# Side-chain preferences of an antibody Fv against a CopG-family protein

The target is a ribbon-helix-helix protein of the CopG family, from Actinomycetota.

Target sequence: MAGSKQFSVRVATPVFAALERRAREAGESRTALVERYIDEGLRLDAHPRIWFREAGAARRPAILGTRLDVWQVIETIRQNNNSVVEAAEYLEVPLGHVEACVGYYVEYKDEIDEWTAREQEAAEQAETAWRRSHELFA

The binder is an antibody Fv, with heavy (HC) and light (LC) chains each numbered sequentially.

Starting design: VH: EVQLQQSGAELVKPGASVKLSCKASGYISDSVSFHWVKQRPGRGLEWIGRITYSSGSTKYNEKFKSKATLTVDKPSSTAYMQLSSLTSEDSAVYYCARTDVAEGYAFEYWGQGTTLTVSS VL: QAVVTQESALTTSPGETVTLTCRSSTGAVTMLNFANWVQEKPDHLFTGLIGGTDYRAPGVPARFSGSLIGNKAALTITGAQTEDEAIYFCALKIRGVWVFGGGTKLTVL

The two are predicted to dock like this:
Amino acid sequence: MAGSKQFSVRVATPVFAALERRAREAGESRTALVERYIDEGLRLDAHPRIWFREAGAARRPAILGTRLDVWQVIETIRQNNNSVVEAAEYLEVPLGHVEACVGYYVEYKDEIDEWTAREQEAAEQAETAWRRSHELFA
Amino acid sequence: EVQLQQSGAELVKPGASVKLSCKASGYISDSVSFHWVKQRPGRGLEWIGRITYSSGSTKYNEKFKSKATLTVDKPSSTAYMQLSSLTSEDSAVYYCARTDVAEGYAFEYWGQGTTLTVSS
Amino acid sequence: QAVVTQESALTTSPGETVTLTCRSSTGAVTMLNFANWVQEKPDHLFTGLIGGTDYRAPGVPARFSGSLIGNKAALTITGAQTEDEAIYFCALKIRGVWVFGGGTKLTVL
């Protein structure tokens, strides 16, 4: 059984008001938003070069200050001989940023692999459509 | 506000070399790369290569690998492209542009272009 | 070598929605090709519109959007304006190098 712990905190009135407003804007319960803030905050403390960007309905980890997602970095490493150095060159980012993505991946492998699998499925479907189109009109 | 100011038009003889410059104004983050692009009438745009500002790492289009050399002078915020062994095929307008990983690799800013004429 | 192909010309009218496409000779366009759209207006005025497939650069009007449609990158102009008459270049990152398409001349009548 997955464990959970309940605890109480006191926050300043303006902070609580801001939380209520943000929950309404995001269409989330206050509890869900607080849980997400705690989880993401702890992840950011451990992985300071990562941030969580919104992409439609999803939030995904990316290199801080960019729109380059961790899953893209990991897949680029794989497509470049499993080389962090070659991936950094391909992506035009400092080596340390790629290394930070590897550090995040080690801890959150299943989440990142799910992103990669979704994108691989989409890419396979697009490649199949491209091949069929080329064969029909070649 | 970011601006890219390129050096002026060049008229050179075949076999010579030329060094074109691209000076950036404003802040240049570690995630910026400078790119050089060739345009000839009716031929669209050809990407020559790029240089990553933070590391000086270069990547070249294979077609231009023996023709072009890219460098950056960080103190002056200036990117350079040297073209060697010039022929009439090198007559073109050359643009510098920059991308930023923070801006989704958009070629957001372009210089005004430098016209190079190679003539005997 | 990789070739990036675009429509040579398209004609639209003010207020209409038009979609420009960008395909690769090496395979389907994906998010790892970081598709770019660049506008060239008269007197060689170049402006980057879209990078990374769908990211609109700051200051670019909201009527411009980027996406993947099937096996291609796409630039959609929702509610075209007469000032959008221009040449639009696509660029794709393929094996670490950028490849530009031949450009699409968009006429807005």

The site comprises two target loops, Gly65 to Leu68 and Glu92 to Pro94, and helical residues including Gln72, Glu75, Glu89, Tyr90, Leu91 and His97. Binder residues carry HC or LC throughout; unprefixed residues are the target's. Every structure and outcome described here is computed rather than measured. The starting design is the first baseline.

1. LC Met31Thr, in CDR-L1, is predicted to strengthen binding. Methionine only grazes Gln72 and Glu119, whereas threonine hydrogen-bonds to Gln72. A short hydroxyl side chain probably suits this amide better than a long, nonpolar one. The change enters the baseline.

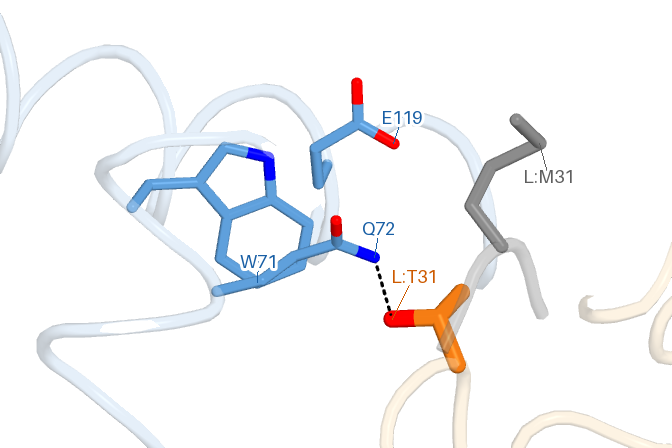
LC Met31Thr beside Trp71, Gln72 and Glu119, with the old side chain gray, the new one orange and target residues blue. Only one of the repeated predictions is pictured each time, with dashes for its possible hydrogen bonds; some don't hold up in repeat predictions, and the text doesn't count them.

2. HC Ser33Leu with LC Tyr55Phe, Arg95Glu and Trp98Leu is predicted to bind worse. HC Leu33 replaces a hydrogen bond to Glu92 with nonpolar contact, plausibly a poor exchange beside a carboxylate. LC Leu98 loses a faint contact with Glu92, while LC 55 and 95 keep their partners. HC Arg50 trades its bond to the Glu89 backbone for a salt bridge with Glu92. No single cause is isolated, and the baseline stands.

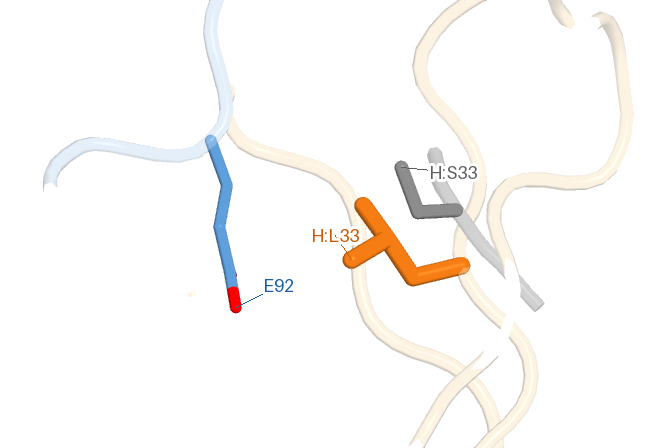
HC Ser33Leu beside Glu92.

3. HC Ala102Leu and Tyr105Ile with LC Thr31Ala and Leu32Phe are predicted to be severely damaging. HC Tyr105 lies against Leu91 and hydrogen-bonds to its backbone, but isoleucine makes no lasting contact. LC Ala31 cannot keep the bond to Gln72. Losing these hydroxyls may outweigh the new reach of LC Phe32 to Trp71, while HC Leu102 remains peripheral. Nothing is retained.

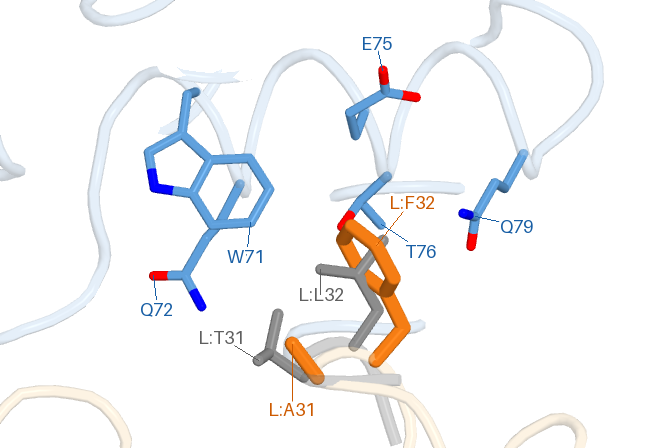
LC Leu32Phe and Thr31Ala near Trp71, Gln72 and Glu75.

4. With HC Lys59Leu and Tyr105His and LC Thr31Glu and Gly96Lys, the Fv is predicted to bind more weakly. HC His105 preserves the bond to Leu91, HC Leu59 meets Glu89, and LC Lys96 forms salt bridges with Glu86 and Glu89. LC Glu31, however, rests against Trp71 without bonding to Gln72, a possible cost that the gains fail to repay. The baseline is unchanged.

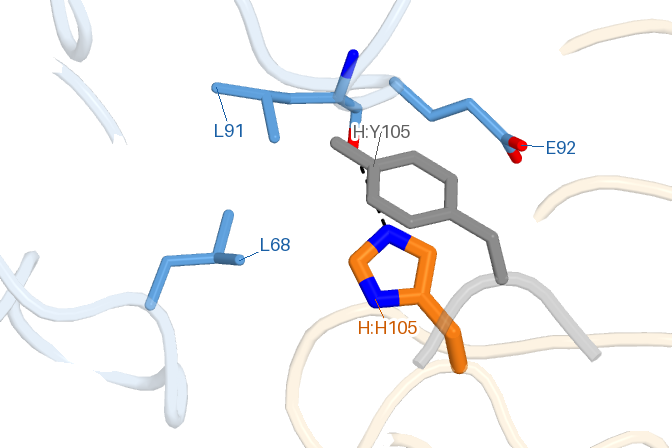
HC Tyr105His near Leu68, Leu91 and Glu92.

5. HC Arg50Ile with LC Asp54Tyr, Lys93Arg and Arg95Lys is predicted to bind far worse. HC Ile50 loses the bond to the Glu89 backbone, and HC Ser33 its bond to Glu92. LC Tyr54 leaves Arg67, and LC Lys95 stays marginal. LC Arg93 keeps the Glu92 salt bridge and adds contacts, so removing the HC Arg50 charge from this acidic patch is a plausible, unisolated cause. The changes are dropped.

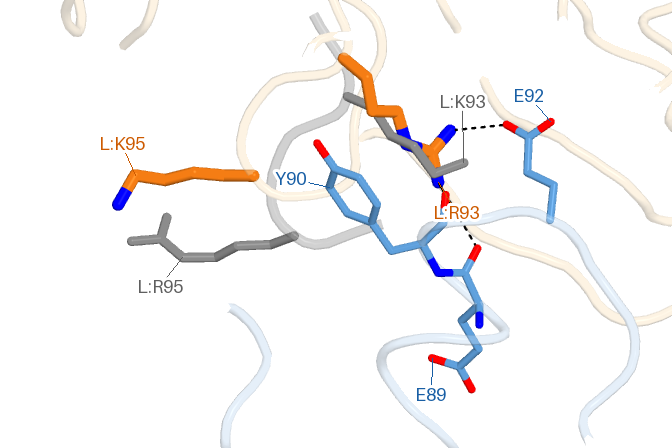
LC Lys93Arg and Arg95Lys near Glu89, Tyr90 and Glu92.

6. HC Val101Trp, in CDR-H3, is predicted to be tolerated, without clear gain. Valine contacts Thr66, Leu68, Glu92 and Val93; the larger indole also reaches Ile63, Pro94 and His97, and the residue bonds to the Glu92 backbone. LC Thr31 loses its bond to Gln72, perhaps offsetting the broader contact. Valine stays.

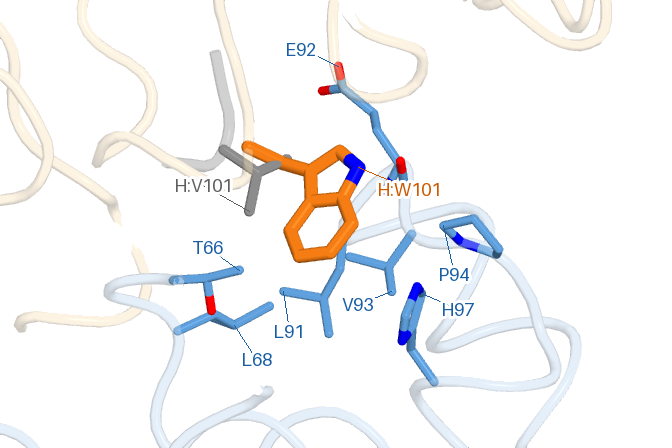
HC Val101Trp among Thr66, Leu68, Glu92, Val93, Pro94 and His97.

7. LC Tyr55Met, in CDR-L2, is predicted to weaken binding. Both side chains lie against Arg67, so the contacts do not explain the difference, although an aromatic ring may suit the flat, cationic guanidinium better. Tyrosine is kept.

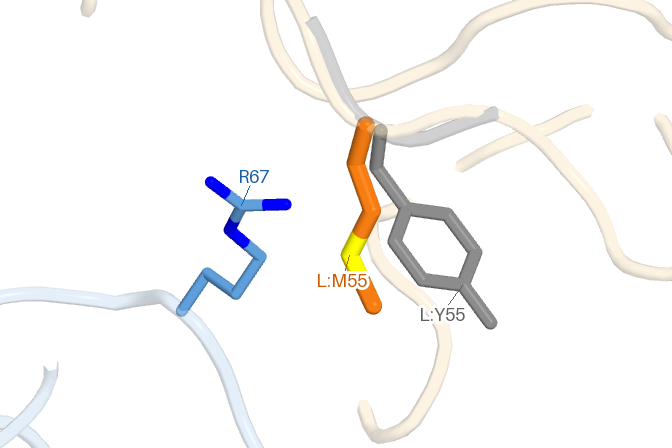
LC Tyr55Met beside Arg67, with the old binder superposed on the new pose.

8. HC Val101Ile and Gly104Ser with LC Tyr55Ile and Lys93Leu are predicted to weaken binding greatly. LC Leu93 still touches Tyr90 but forfeits lysine's hydrogen bonds to it and the Glu92 salt bridge, probably a substantial loss. HC Ile101 gives up Leu68, Glu92 and Val93 for a backbone bond to Arg67, which LC Ile55 contacts and HC Ser104 brushes. The LC Thr31 bond to Gln72 also disappears. The baseline holds.

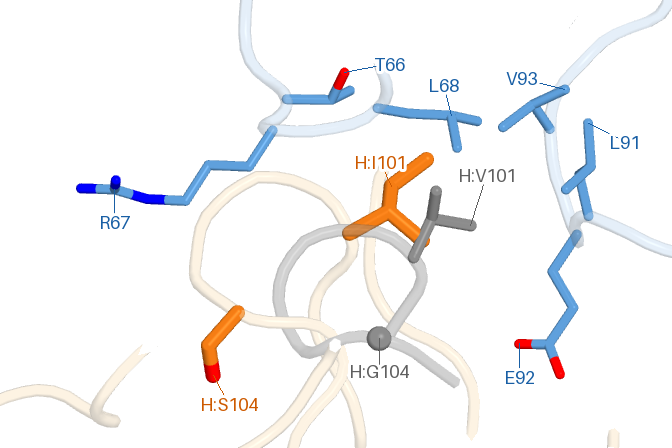
HC Val101Ile and Gly104Ser near Thr66, Arg67, Leu68 and Val93.

9. Combining HC Ser33Lys and Val101Ile with LC Thr31Tyr and Lys93Arg gives a design predicted to bind much more weakly. HC Lys33, HC Arg50 and LC Arg93 all form salt bridges with Glu92, possibly crowding it with positive charge. Meanwhile, HC Ile101 loses Leu68 and Glu92, and LC Tyr31 fails to bond to Gln72. None is carried forward.

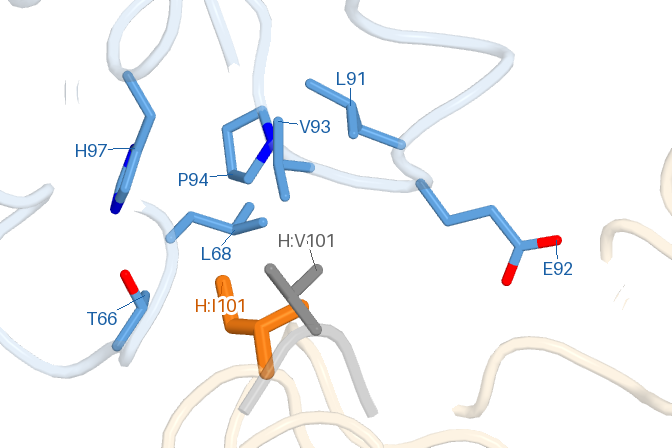
HC Val101Ile near Thr66, Leu68, Glu92 and Val93.

10. LC Gly96Asn, in CDR-L3, is predicted to leave binding about the same. Where glycine only skims Tyr90, asparagine settles against it and hydrogen-bonds to Glu89. The LC Leu32 backbone loses its bond to Tyr90, which may cancel the gain. Glycine remains.

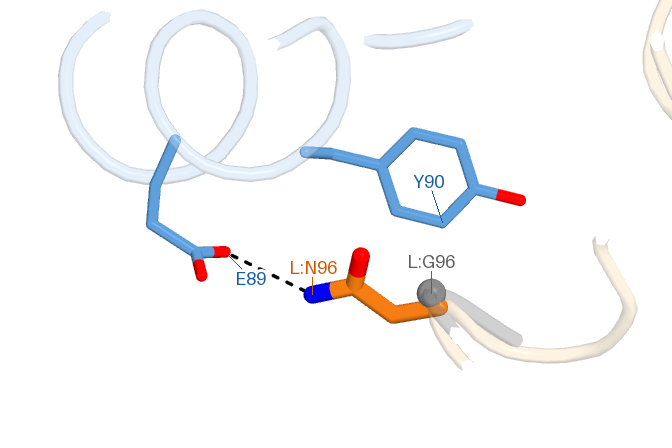
LC Gly96Asn beside Glu89 and Tyr90, with the old binder superposed on the new pose.

11. HC Ala102Arg is predicted to be neutral. Alanine lightly touches Gly65, Thr66 and Arg67, and arginine merely brushes Gly65 and Thr66, suggesting that this side chain contributes little. The baseline keeps alanine.

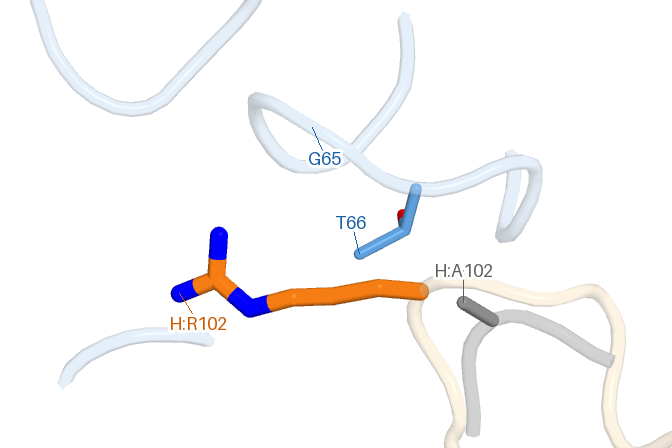
HC Ala102Arg beside Gly65 and Thr66.

12. HC Ser33Thr, Gly56Glu, Val101Tyr and Ala102Arg are together predicted to be advantageous. HC Thr33 keeps the hydrogen bond to Glu92 and fits closer against it, while HC Arg50 gains a salt bridge there. HC Tyr101 exchanges Leu68 and Glu92 for Pro94 and His97, hydrogen-bonding to the latter. HC Glu56 makes no stable contact and HC Arg102 is neutral alone, so HC 33 and 101 are the likelier contributors, though neither is isolated. All four changes join the baseline.

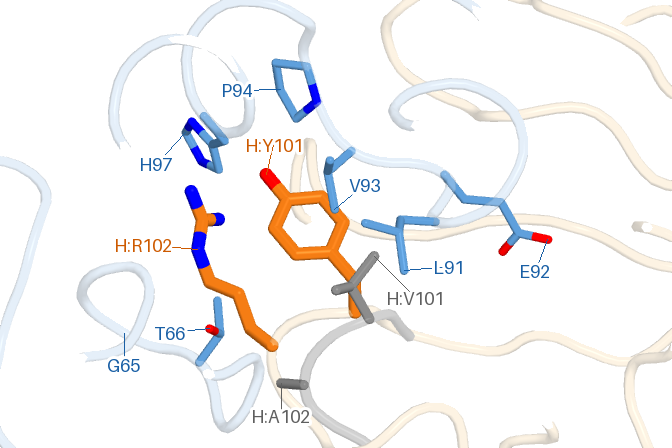
HC Val101Tyr and Ala102Arg near Gly65, Thr66, Val93, Pro94 and His97.

13. HC Tyr101Arg with LC Gly27Lys, Leu32Glu and Gly96Asp is predicted to be highly damaging. HC Arg101 bonds to the Glu92 backbone but abandons Thr66, Pro94 and His97. LC Glu32 leaves Gln72 and bonds to Thr76, yet sits against Glu75, where like charges may repel. LC Asp96 meets Tyr90, and LC Lys27 scarcely reaches Gln79. The set is discarded.

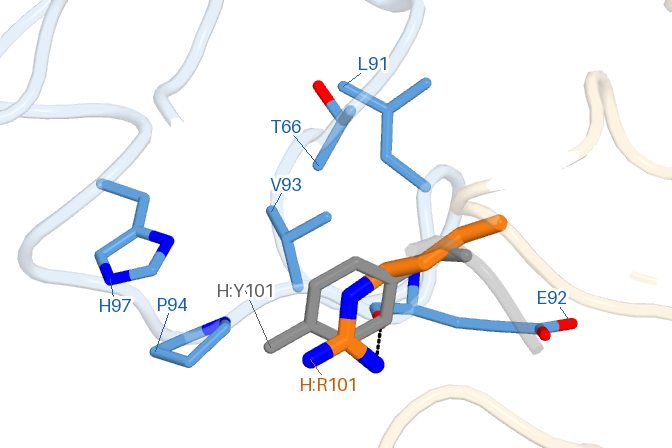
HC Tyr101Arg near Thr66, Glu92, Val93, Pro94 and His97.

14. With HC Tyr101Pro, the Fv is predicted to bind worse. Proline retains Thr66 and Val93 and gains a backbone bond to Arg67, but loses Pro94 and His97; LC Phe34 also parts from Tyr90. This single change suggests that tyrosine's reach and hydroxyl matter, although proline may also constrain the loop. Tyrosine stays.

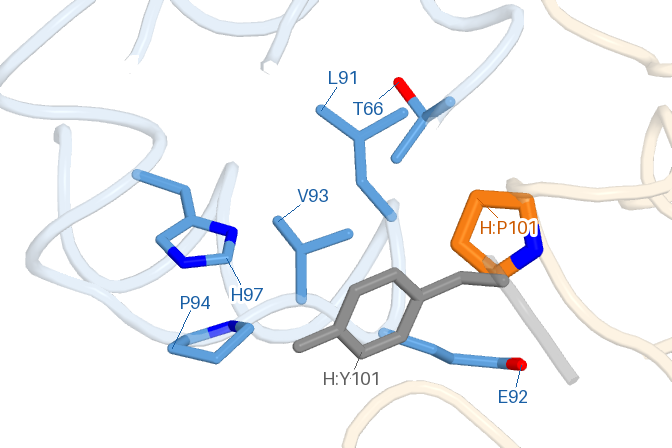
HC Tyr101Pro near Thr66, Val93, Pro94 and His97.

The best design is that of trial 12, carrying LC Met31Thr and HC Ser33Thr, Gly56Glu, Val101Tyr and Ala102Arg. It is predicted to bind far more tightly than the start, with a confidently modelled interface.

Final design: VH: EVQLQQSGAELVKPGASVKLSCKASGYISDSVTFHWVKQRPGRGLEWIGRITYSSESTKYNEKFKSKATLTVDKPSSTAYMQLSSLTSEDSAVYYCARTDYREGYAFEYWGQGTTLTVSS VL: QAVVTQESALTTSPGETVTLTCRSSTGAVTTLNFANWVQEKPDHLFTGLIGGTDYRAPGVPARFSGSLIGNKAALTITGAQTEDEAIYFCALKIRGVWVFGGGTKLTVL

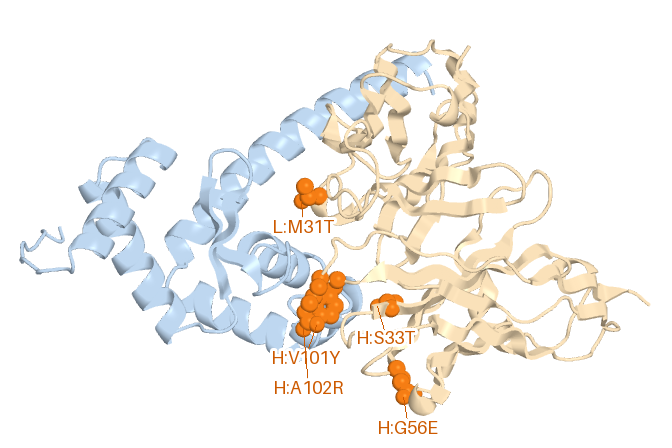
The final complex, with the target pale blue, the binder pale orange and side chains that differ from the start as orange spheres.

Around Glu89, Tyr90 and Glu92, the predictions favor a small hydroxyl residue at HC 33 together with the positive charges of HC Arg50 and LC Lys93. They favor tyrosine at HC 101, spanning Thr66 to His97, at HC 105, bonding to the Leu91 backbone, and at LC 55, against Arg67. LC Thr31 supplies a short polar partner for Gln72, while LC Leu32 and Phe34 provide nonpolar contact.

The predictions disfavor proline at HC 101 and methionine at LC 55. Less certainly, because the evidence comes from combined changes, they also disfavor nonpolar replacements or extra positive charge around Glu92, an acid beside Glu75, and side chains at LC 31 that give up the bond to Gln72. New contacts appear to offer little when they displace existing hydrogen bonds.